Designing a minibinder for an ASCH domain-containing protein

The target is an ASCH domain-containing protein, with this sequence: MEKIKTYVLTLSKFFPSTHIRKGEPTSFRDAFNAGQVFNRGSACLYRHPKKHTIRSNYPLWLKRITEVQAGKAVLSVRQWTGKPYRSPQEEIAILTNEDGLGIQELKMIDLFRPTTINGNRVELPDLAANDGLSFNDWYDWFKSYDLKQPMAIIHFTKFRY

The starting minibinder is: MSSKNEAKQFMEELKQKYERGEINFEELKEIARKVAKQQGEEDFAPYVEDFKTAKEVRAFISFILDPEDYPPDLFNQ

The two are predicted to dock like this:
Amino acid sequence: MEKIKTYVLTLSKFFPSTHIRKGEPTSFRDAFNAGQVFNRGSACLYRHPKKHTIRSNYPLWLKRITEVQAGKAVLSVRQWTGKPYRSPQEEIAILTNEDGLGIQELKMIDLFRPTTINGNRVELPDLAANDGLSFNDWYDWFKSYDLKQPMAIIHFTKFRY
Amino acid sequence: MSSKNEAKQFMEELKQKYERGEINFEELKEIARKVAKQQGEEDFAPYVEDFKTAKEVRAFISFILDPEDYPPDLFNQ
Repeated sequence: MEKIKTYVLTLSKFFPSTHIRKGEPTSFRDAFNAGQVFNRGSACLYRHPKKHTIRSNYPLWLKRITEVQAGKAVLSVRQWTGKPYRSPQEEIAILTNEDGLGIQELKMIDLFRPTTINGNRVELPDLAANDGLSFNDWYDWFKSYDLKQPMAIIHFTKFRY
Repeated sequence: MSSKNEAKQFMEELKQKYERGEINFEELKEIARKVAKQQGEEDFAPYVEDFKTAKEVRAFISFILDPEDYPPDLFNQ
């Protein structure tokens, strides 16, 4: 049996230094867990269950997630236990194809207009909520990103746009 | 050649360039920021400003280039 690869995806524990809320907890672990409760079909009272994350470099992530979907890899979702790159990481989940792991391409015109994903109109506040953020926090997170390059929506659940 | 071998070769070449003075510490940090962006780890690029030695910056780049092989406690050794 060929050895199964592990790809690492690190969720930010604190808002980054470029964000107005820098150093405050993101609560992404709680939001991620709420997303998994939703994924299992249970009632969830969490305000913004985190159903996915958004990352730069769509081609890179497409390759990785495709390998997980094919059963050739798993996705280790981790957080730093303290300061990034100065502390151990904690594995908060291992995701496989059975969890509904997937990927969709995201190409935004800007951070104000609705986007199109898989031919469906998607309002940005809905995209932000599924990312586990209010729209204002999501906007402040992505305002410095290069929107000309396609991004990856990496789904932690069966939800799809 | 495997992506692990390519990353290893890149890291050795980068170390030699720095030791020879072909790039300085600030240029090394800029390379680290670019690598983080290229590898879909943009959120962690600002942490490069926290590093005070070239060894730390190279360890950051190495982890970003090959995260599937990164042990969870690499930076606690």

All structures and binding outcomes here are computed predictions, not measurements.

Problem: What does Phe51Lys/Phe63Tyr do to the starting binder, our first working design?

Solution: It is predicted to impair binding greatly. Phe51 packs against the target's Tyr85 and Arg86, and Phe63 against its Trp80, Tyr85 and Gln89. The candidate has no reliable placement, so its contacts are unknown. Lysine beside an arginine, or a hydroxyl among packed rings, could each be costly.

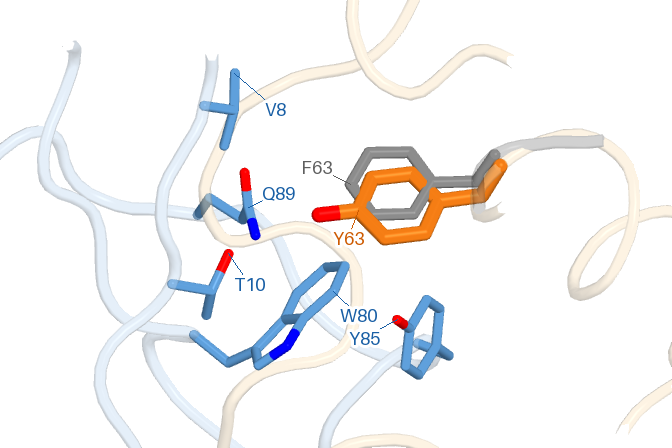
Phe63Tyr overlaid on the earlier pose near target Trp80, Tyr85 and Gln89, with the old side chain gray, the new one orange and target residues blue. The close-ups each come from a single predicted structure, whose polar contacts are dashed; some don't hold up in repeat predictions, and the text doesn't count them.

Problem: How does Glu56Leu/Pro72Ser fare?

Solution: A large loss is predicted, and the pose becomes uncertain. Leucine cannot keep Glu56's salt bridge to the target's Arg86. Pro72 only grazes target Arg78 and Gln89, but serine may loosen its loop.

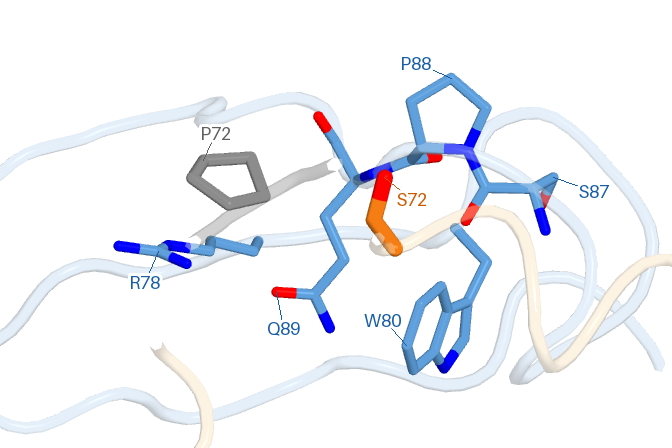
Pro72Ser overlaid on the earlier pose, near target Arg78 and Gln89.

Problem: What about Gly40Met/Phe63Ile?

Solution: This pair is predicted to impair binding severely. Gly40 lies in a loop skimming the target's Arg55, Ser56, Asn57 and Trp61, where methionine may not fit. Isoleucine removes the ring that meets target Trp80 and Tyr85. Without a dependable pose, both explanations are tentative.

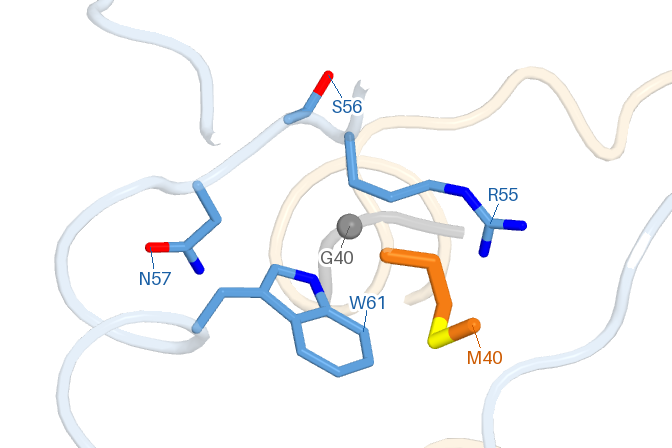
Gly40Met superimposed on the earlier pose, beside target Arg55, Ser56, Asn57 and Trp61.

Problem: What happens when Asp50Arg/Pro67Lys adds positive charge?

Solution: The result is a predicted loss, with no trustworthy pose. Asp50 lightly touches the target's Arg86, so reversing its charge may cause repulsion. Pro67 rests on target Val8, a small nonpolar contact that flexible lysine may struggle to reproduce.

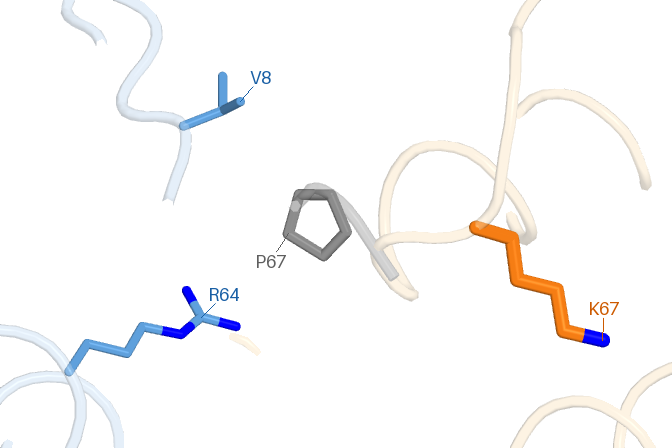
Pro67Lys overlaid on the earlier pose, near target Val8 and Arg64.

Problem: Where does Gln39Thr/Phe51Pro lead?

Solution: To a large predicted loss, and a complex too uncertain to interpret. Gln39 only brushes the target's Leu60, Trp61 and Arg64. Proline at 51 takes away the ring lying on target Tyr85 and Arg86, and may also reshape the binder's loop.

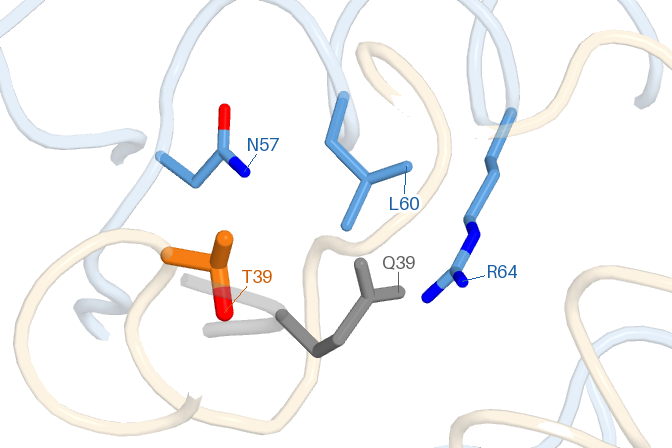
Gln39Thr superimposed on the earlier pose, with target Asn57, Leu60 and Arg64.

Problem: What is the effect of Gln39Arg/Asp50Lys?

Solution: Binding is predicted to weaken sharply, and no convincing pose emerges. Both original residues make only glancing contact, but Gln39 is near the target's Arg64 and Asp50 near its Arg86. Placing positive charges by these arginines is a plausible cause.

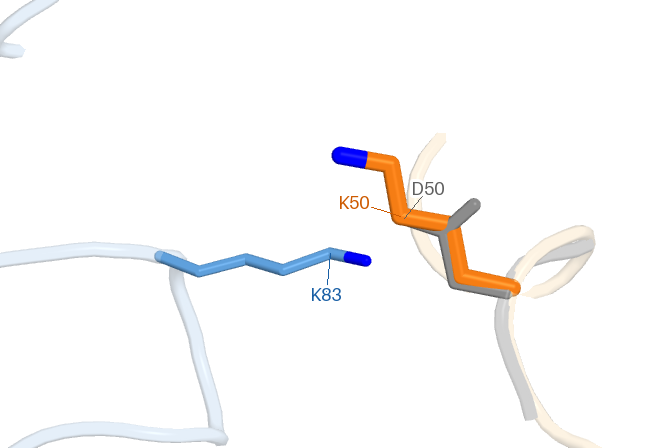
Asp50Lys overlaid on the earlier pose, near target Lys83.

Problem: How does the binder respond to Asp43Met/Phe75Trp?

Solution: Predicted binding is essentially unchanged. Asp43 hydrogen-bonds to the target's Trp141 and Tyr145, whereas Met43 packs against Arg55 and Trp141 and keeps a backbone hydrogen bond to Tyr145. Phe75 hardly reaches target Arg86, while the larger Trp75 lies against Arg86, Ser87 and Pro88. The binder's Pro46 and Tyr47 also settle on target Pro16. Added packing may just offset the lost polar bonding, and the working design stays as it is.

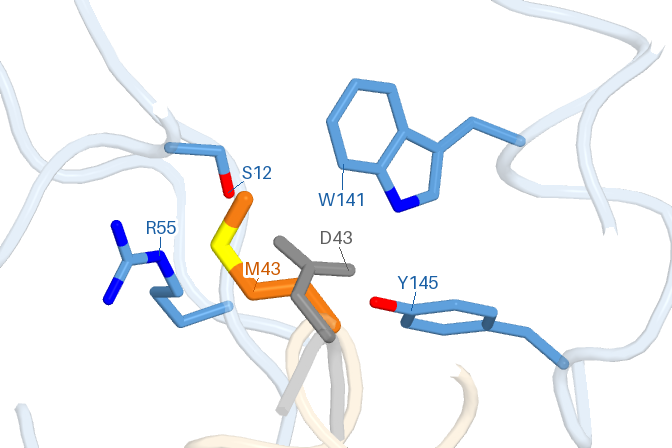
Asp43Met among target Ser12, Arg55, Trp141 and Tyr145.

Problem: What comes of replacing two rings, with Phe44Glu/Phe60Leu?

Solution: This candidate is predicted to improve binding. Phe44, in helix 3, packs against the target's Thr10, Trp80, Pro84 and Tyr85, and Glu44 exchanges that packing for a hydrogen bond to Tyr85. In helix 4, Leu60 leans on Tyr85 as Phe60 did. Threonine, tryptophan and tyrosine can all donate hydrogen bonds, which may explain why a carboxylate suits this site, though neither mutation is tested alone. Both enter the working design.

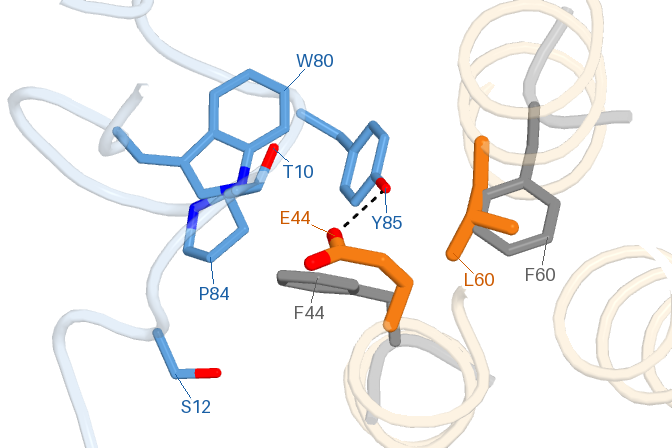
Phe44Glu/Phe60Leu beside target Thr10, Trp80, Pro84 and Tyr85.

Problem: What does Asp43Val/Tyr70Thr do to the new working design?

Solution: It brings a large predicted loss and leaves the binder's position unresolved. Asp43 now forms a salt bridge with the target's Arg55 as well as bonding to Trp141 and Tyr145, and Tyr70 packs on target Trp80 and Tyr85. Methionine was tolerated at 43 in an earlier pair, so the missing charge may not be the whole story. Short, branched valine may fit poorly, or Tyr70's ring may be missed.

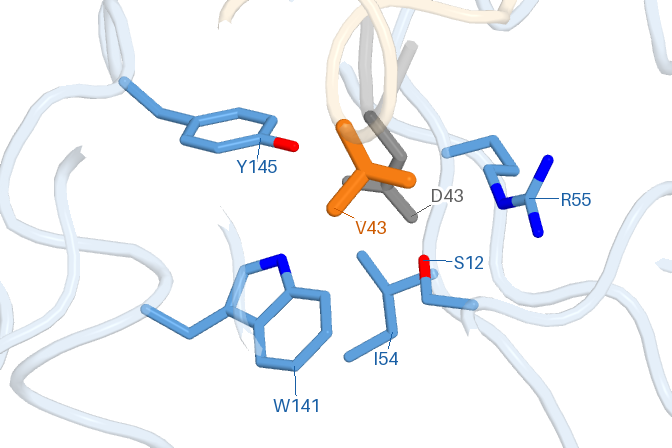
Asp43Val with target Arg55, Trp141 and Tyr145.

Problem: How do two methionines, Glu44Met/Tyr70Met, perform?

Solution: They are predicted to impair binding heavily. No firm pose is available, but methionine is a poor substitute for Glu44 as a hydrogen-bond partner of the target's Tyr85. It also lacks the flat ring that Tyr70 sets against target Trp80 and Tyr85.

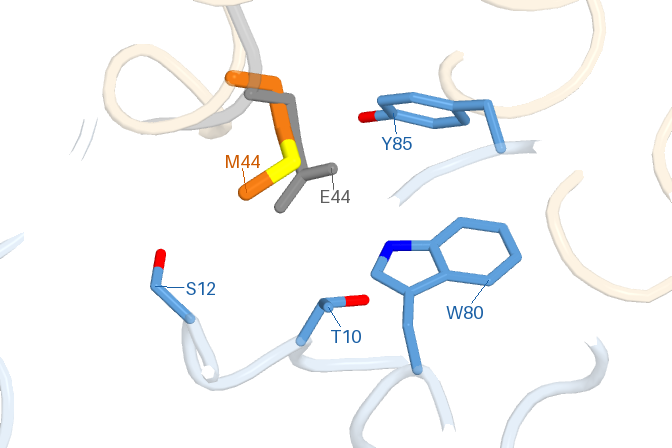
Glu44Met near target Thr10, Trp80 and Tyr85.

Problem: What follows from Lys37Arg/Glu44Tyr?

Solution: A steep predicted loss, with the pose in doubt. Lys37 makes a backbone hydrogen bond to the target's Ser56 and a salt bridge to its Asp146, which arginine could in principle keep. Tyrosine replaces the carboxylate bonded to target Tyr85, yet the similar phenylalanine sat here at the start. The contacts do not explain a loss this large.

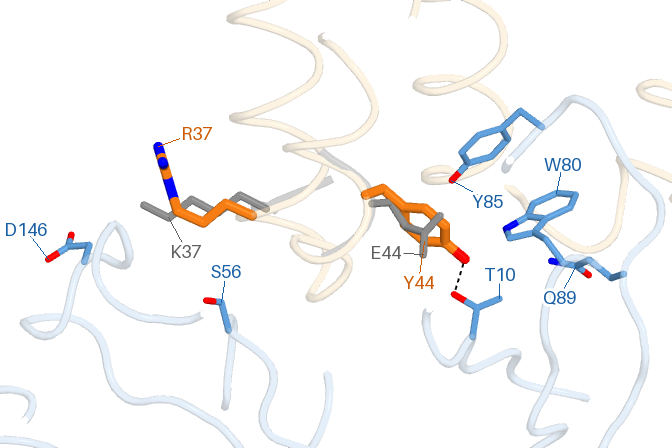
Lys37Arg/Glu44Tyr with target Ser56, Trp80, Tyr85 and Asp146.

Problem: What about a pair of arginines, Gln39Arg/Glu42Arg?

Solution: Predicted binding falls a long way, and the binder cannot be placed reliably. Gln39 sits by the target's Arg64, and Glu42 packs on its Tyr145. These mutations make the stretch facing target Arg55 and Arg64 more positive, which probably works against it.

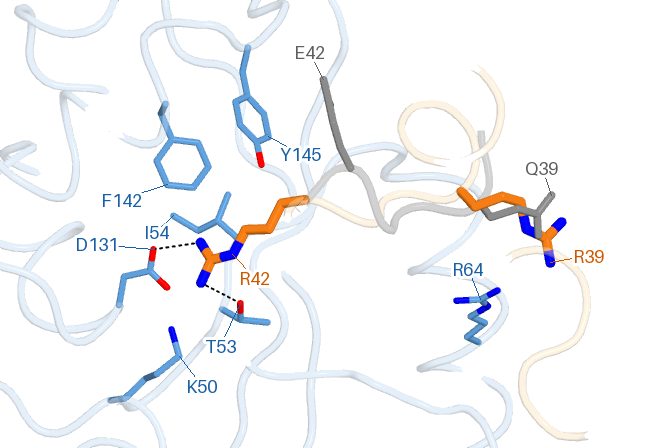
Gln39Arg/Glu42Arg with target residues including Lys50, Arg64 and Tyr145.

Problem: What happens with Glu44Leu/Leu60Phe?

Solution: A large loss is predicted, without a credible pose. Position 60 regains its starting phenylalanine, which packed on the target's Tyr85 just as leucine does. Suspicion therefore leans toward Leu44, which offers neither glutamate's hydrogen bond to Tyr85 nor the original ring's broad surface.

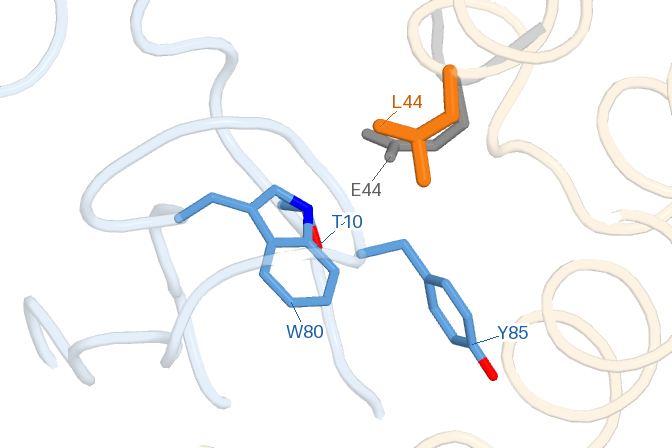
Glu44Leu beside target Thr10, Trp80 and Tyr85.

Problem: How does Gln39Met/Pro67Glu compare with the working design?

Solution: It is predicted to impair binding greatly, and its contacts cannot be read with confidence. Methionine removes Gln39's polar amide from beside the target's Arg64. Glutamate puts a charge where Pro67 meets target Val8. Since lysine at 67 also accompanied a loss, proline's rigidity or nonpolar ring may matter.

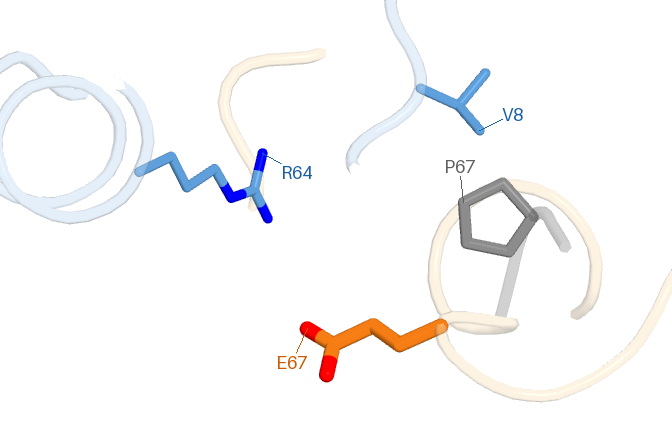
Pro67Glu overlaid on the earlier pose, near target Val8 and Arg64.

Problem: What does trimming two side chains, Gln39Ala/Glu44Ala, do?

Solution: The predicted loss is large, and no clear pose results. Ala44 cannot hydrogen-bond to the target's Tyr85 and offers little packing instead. Ala39 gives up only light contact with target Leu60, Trp61 and Arg64, although every replacement of Gln39 so far has come with a large predicted loss.

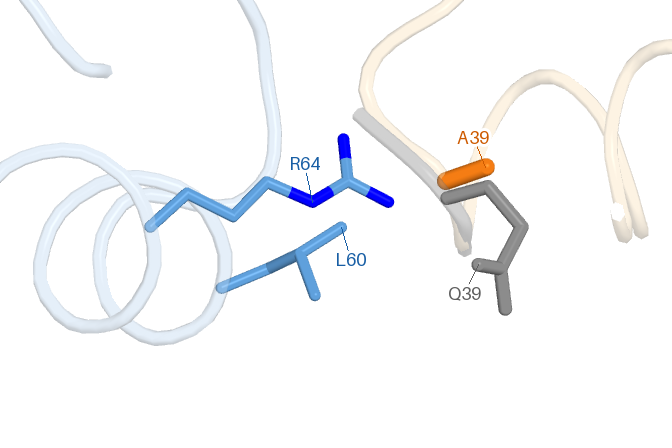
Gln39Ala near target Leu60 and Arg64.

Problem: What is the outcome of Gln38His/Ile64Trp?

Solution: A predicted gain. His38 keeps Gln38's backbone hydrogen bond to the target's Asn57. Ile64, in helix 4, scarcely reaches target Tyr85, while Trp64 both packs against it and hydrogen-bonds to it. Elsewhere, the binder's Glu41 bonds to the backbone of target Thr10, Glu44 packs on Thr10, and Glu42 packs on target Ser56. The firmer hold on Tyr85 is a likely contributor, but the mutations are not separated. Both are carried into the working design.

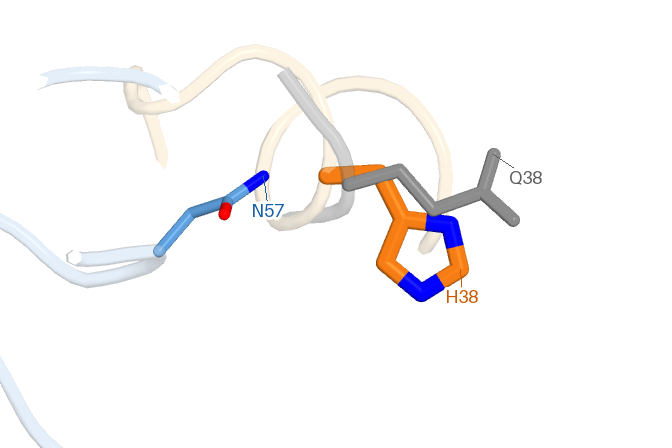
Gln38His beside target Asn57.

Problem: What does Trp64Gln/Asp73Asn change?

Solution: It is predicted to improve binding greatly. Gln64 keeps the hydrogen bond to the target's Tyr85 without tryptophan's packing, suggesting that a bulky ring is unnecessary here. Asp73 grazes target Ser87 and Pro88, and neutral Asn73 is just as peripheral, near Pro88 and Gln89. The binder's Glu56 gains packing on target Arg86, Phe63 packs on Gln89, and Glu68 bonds to the backbone of Thr6. Meanwhile, Glu42 lets go of target Ser56, and Asp43 loses a backbone hydrogen bond to Tyr145. The binder may be seating itself better overall, though these shifts do not clearly account for the size of the gain. Both mutations are kept.

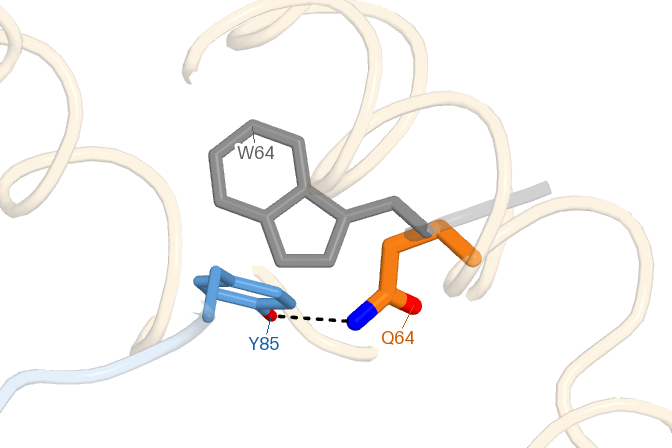
Trp64Gln beside target Tyr85.

That candidate is the best overall, with a confidently modelled interface and a large predicted gain over the start. It carries Gln38His/Phe44Glu/Phe60Leu/Ile64Gln/Asp73Asn, giving this sequence: MSSKNEAKQFMEELKQKYERGEINFEELKEIARKVAKHQGEEDEAPYVEDFKTAKEVRALISFQLDPEDYPPNLFNQ

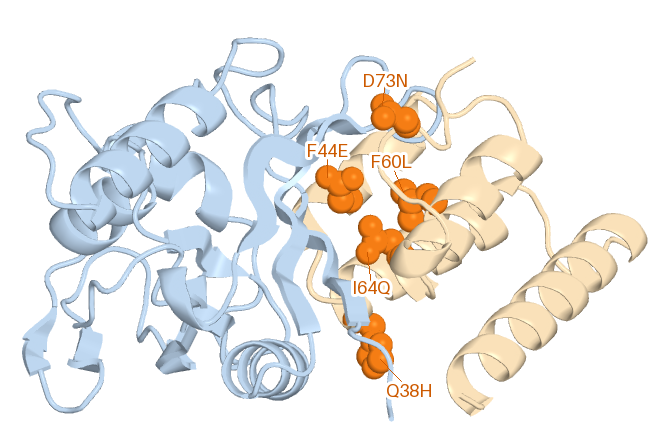
The whole final complex, with the target pale blue, the binder pale orange and side chains that differ from the start as orange spheres.

The predictions favor a binder that surrounds the target's Tyr85 with both polar and nonpolar partners. Glu44 and Gln64 hydrogen-bond to it, and Glu44 also bonds to target Trp80. Phe51, Leu60 and Phe63 supply the packing, with Phe63 extending to target Val8, Trp80 and Gln89. Alongside them, the binder's Tyr47 covers target Pro84, Pro67 rests on Val8, and Tyr70 and Pro72 meet Arg78.

Near the target's arginines, the predictions favor acidic or neutral polar side chains. The binder's Glu41 and Asp43 pair with Arg55, Glu56 pairs with Arg86, and Gln39 ends up hydrogen-bonded to Arg64. Asp43 also bonds to target Trp141 and Tyr145, while the backbone at binder positions 37, 38 and 40 holds target Ser56, Asn57 and Trp61.

The predictions disfavor adding positive charge at binder positions 39, 42 and 50, replacing the aromatics at 51, 63 and 70, and disturbing Gly40, Pro67 or Pro72. They also disfavor swapping out Gln39, Glu44 or Glu56. Because every mutation came with a partner, these preferences rest on pairs, and are best supported where a pattern repeats, as at positions 39 and 44.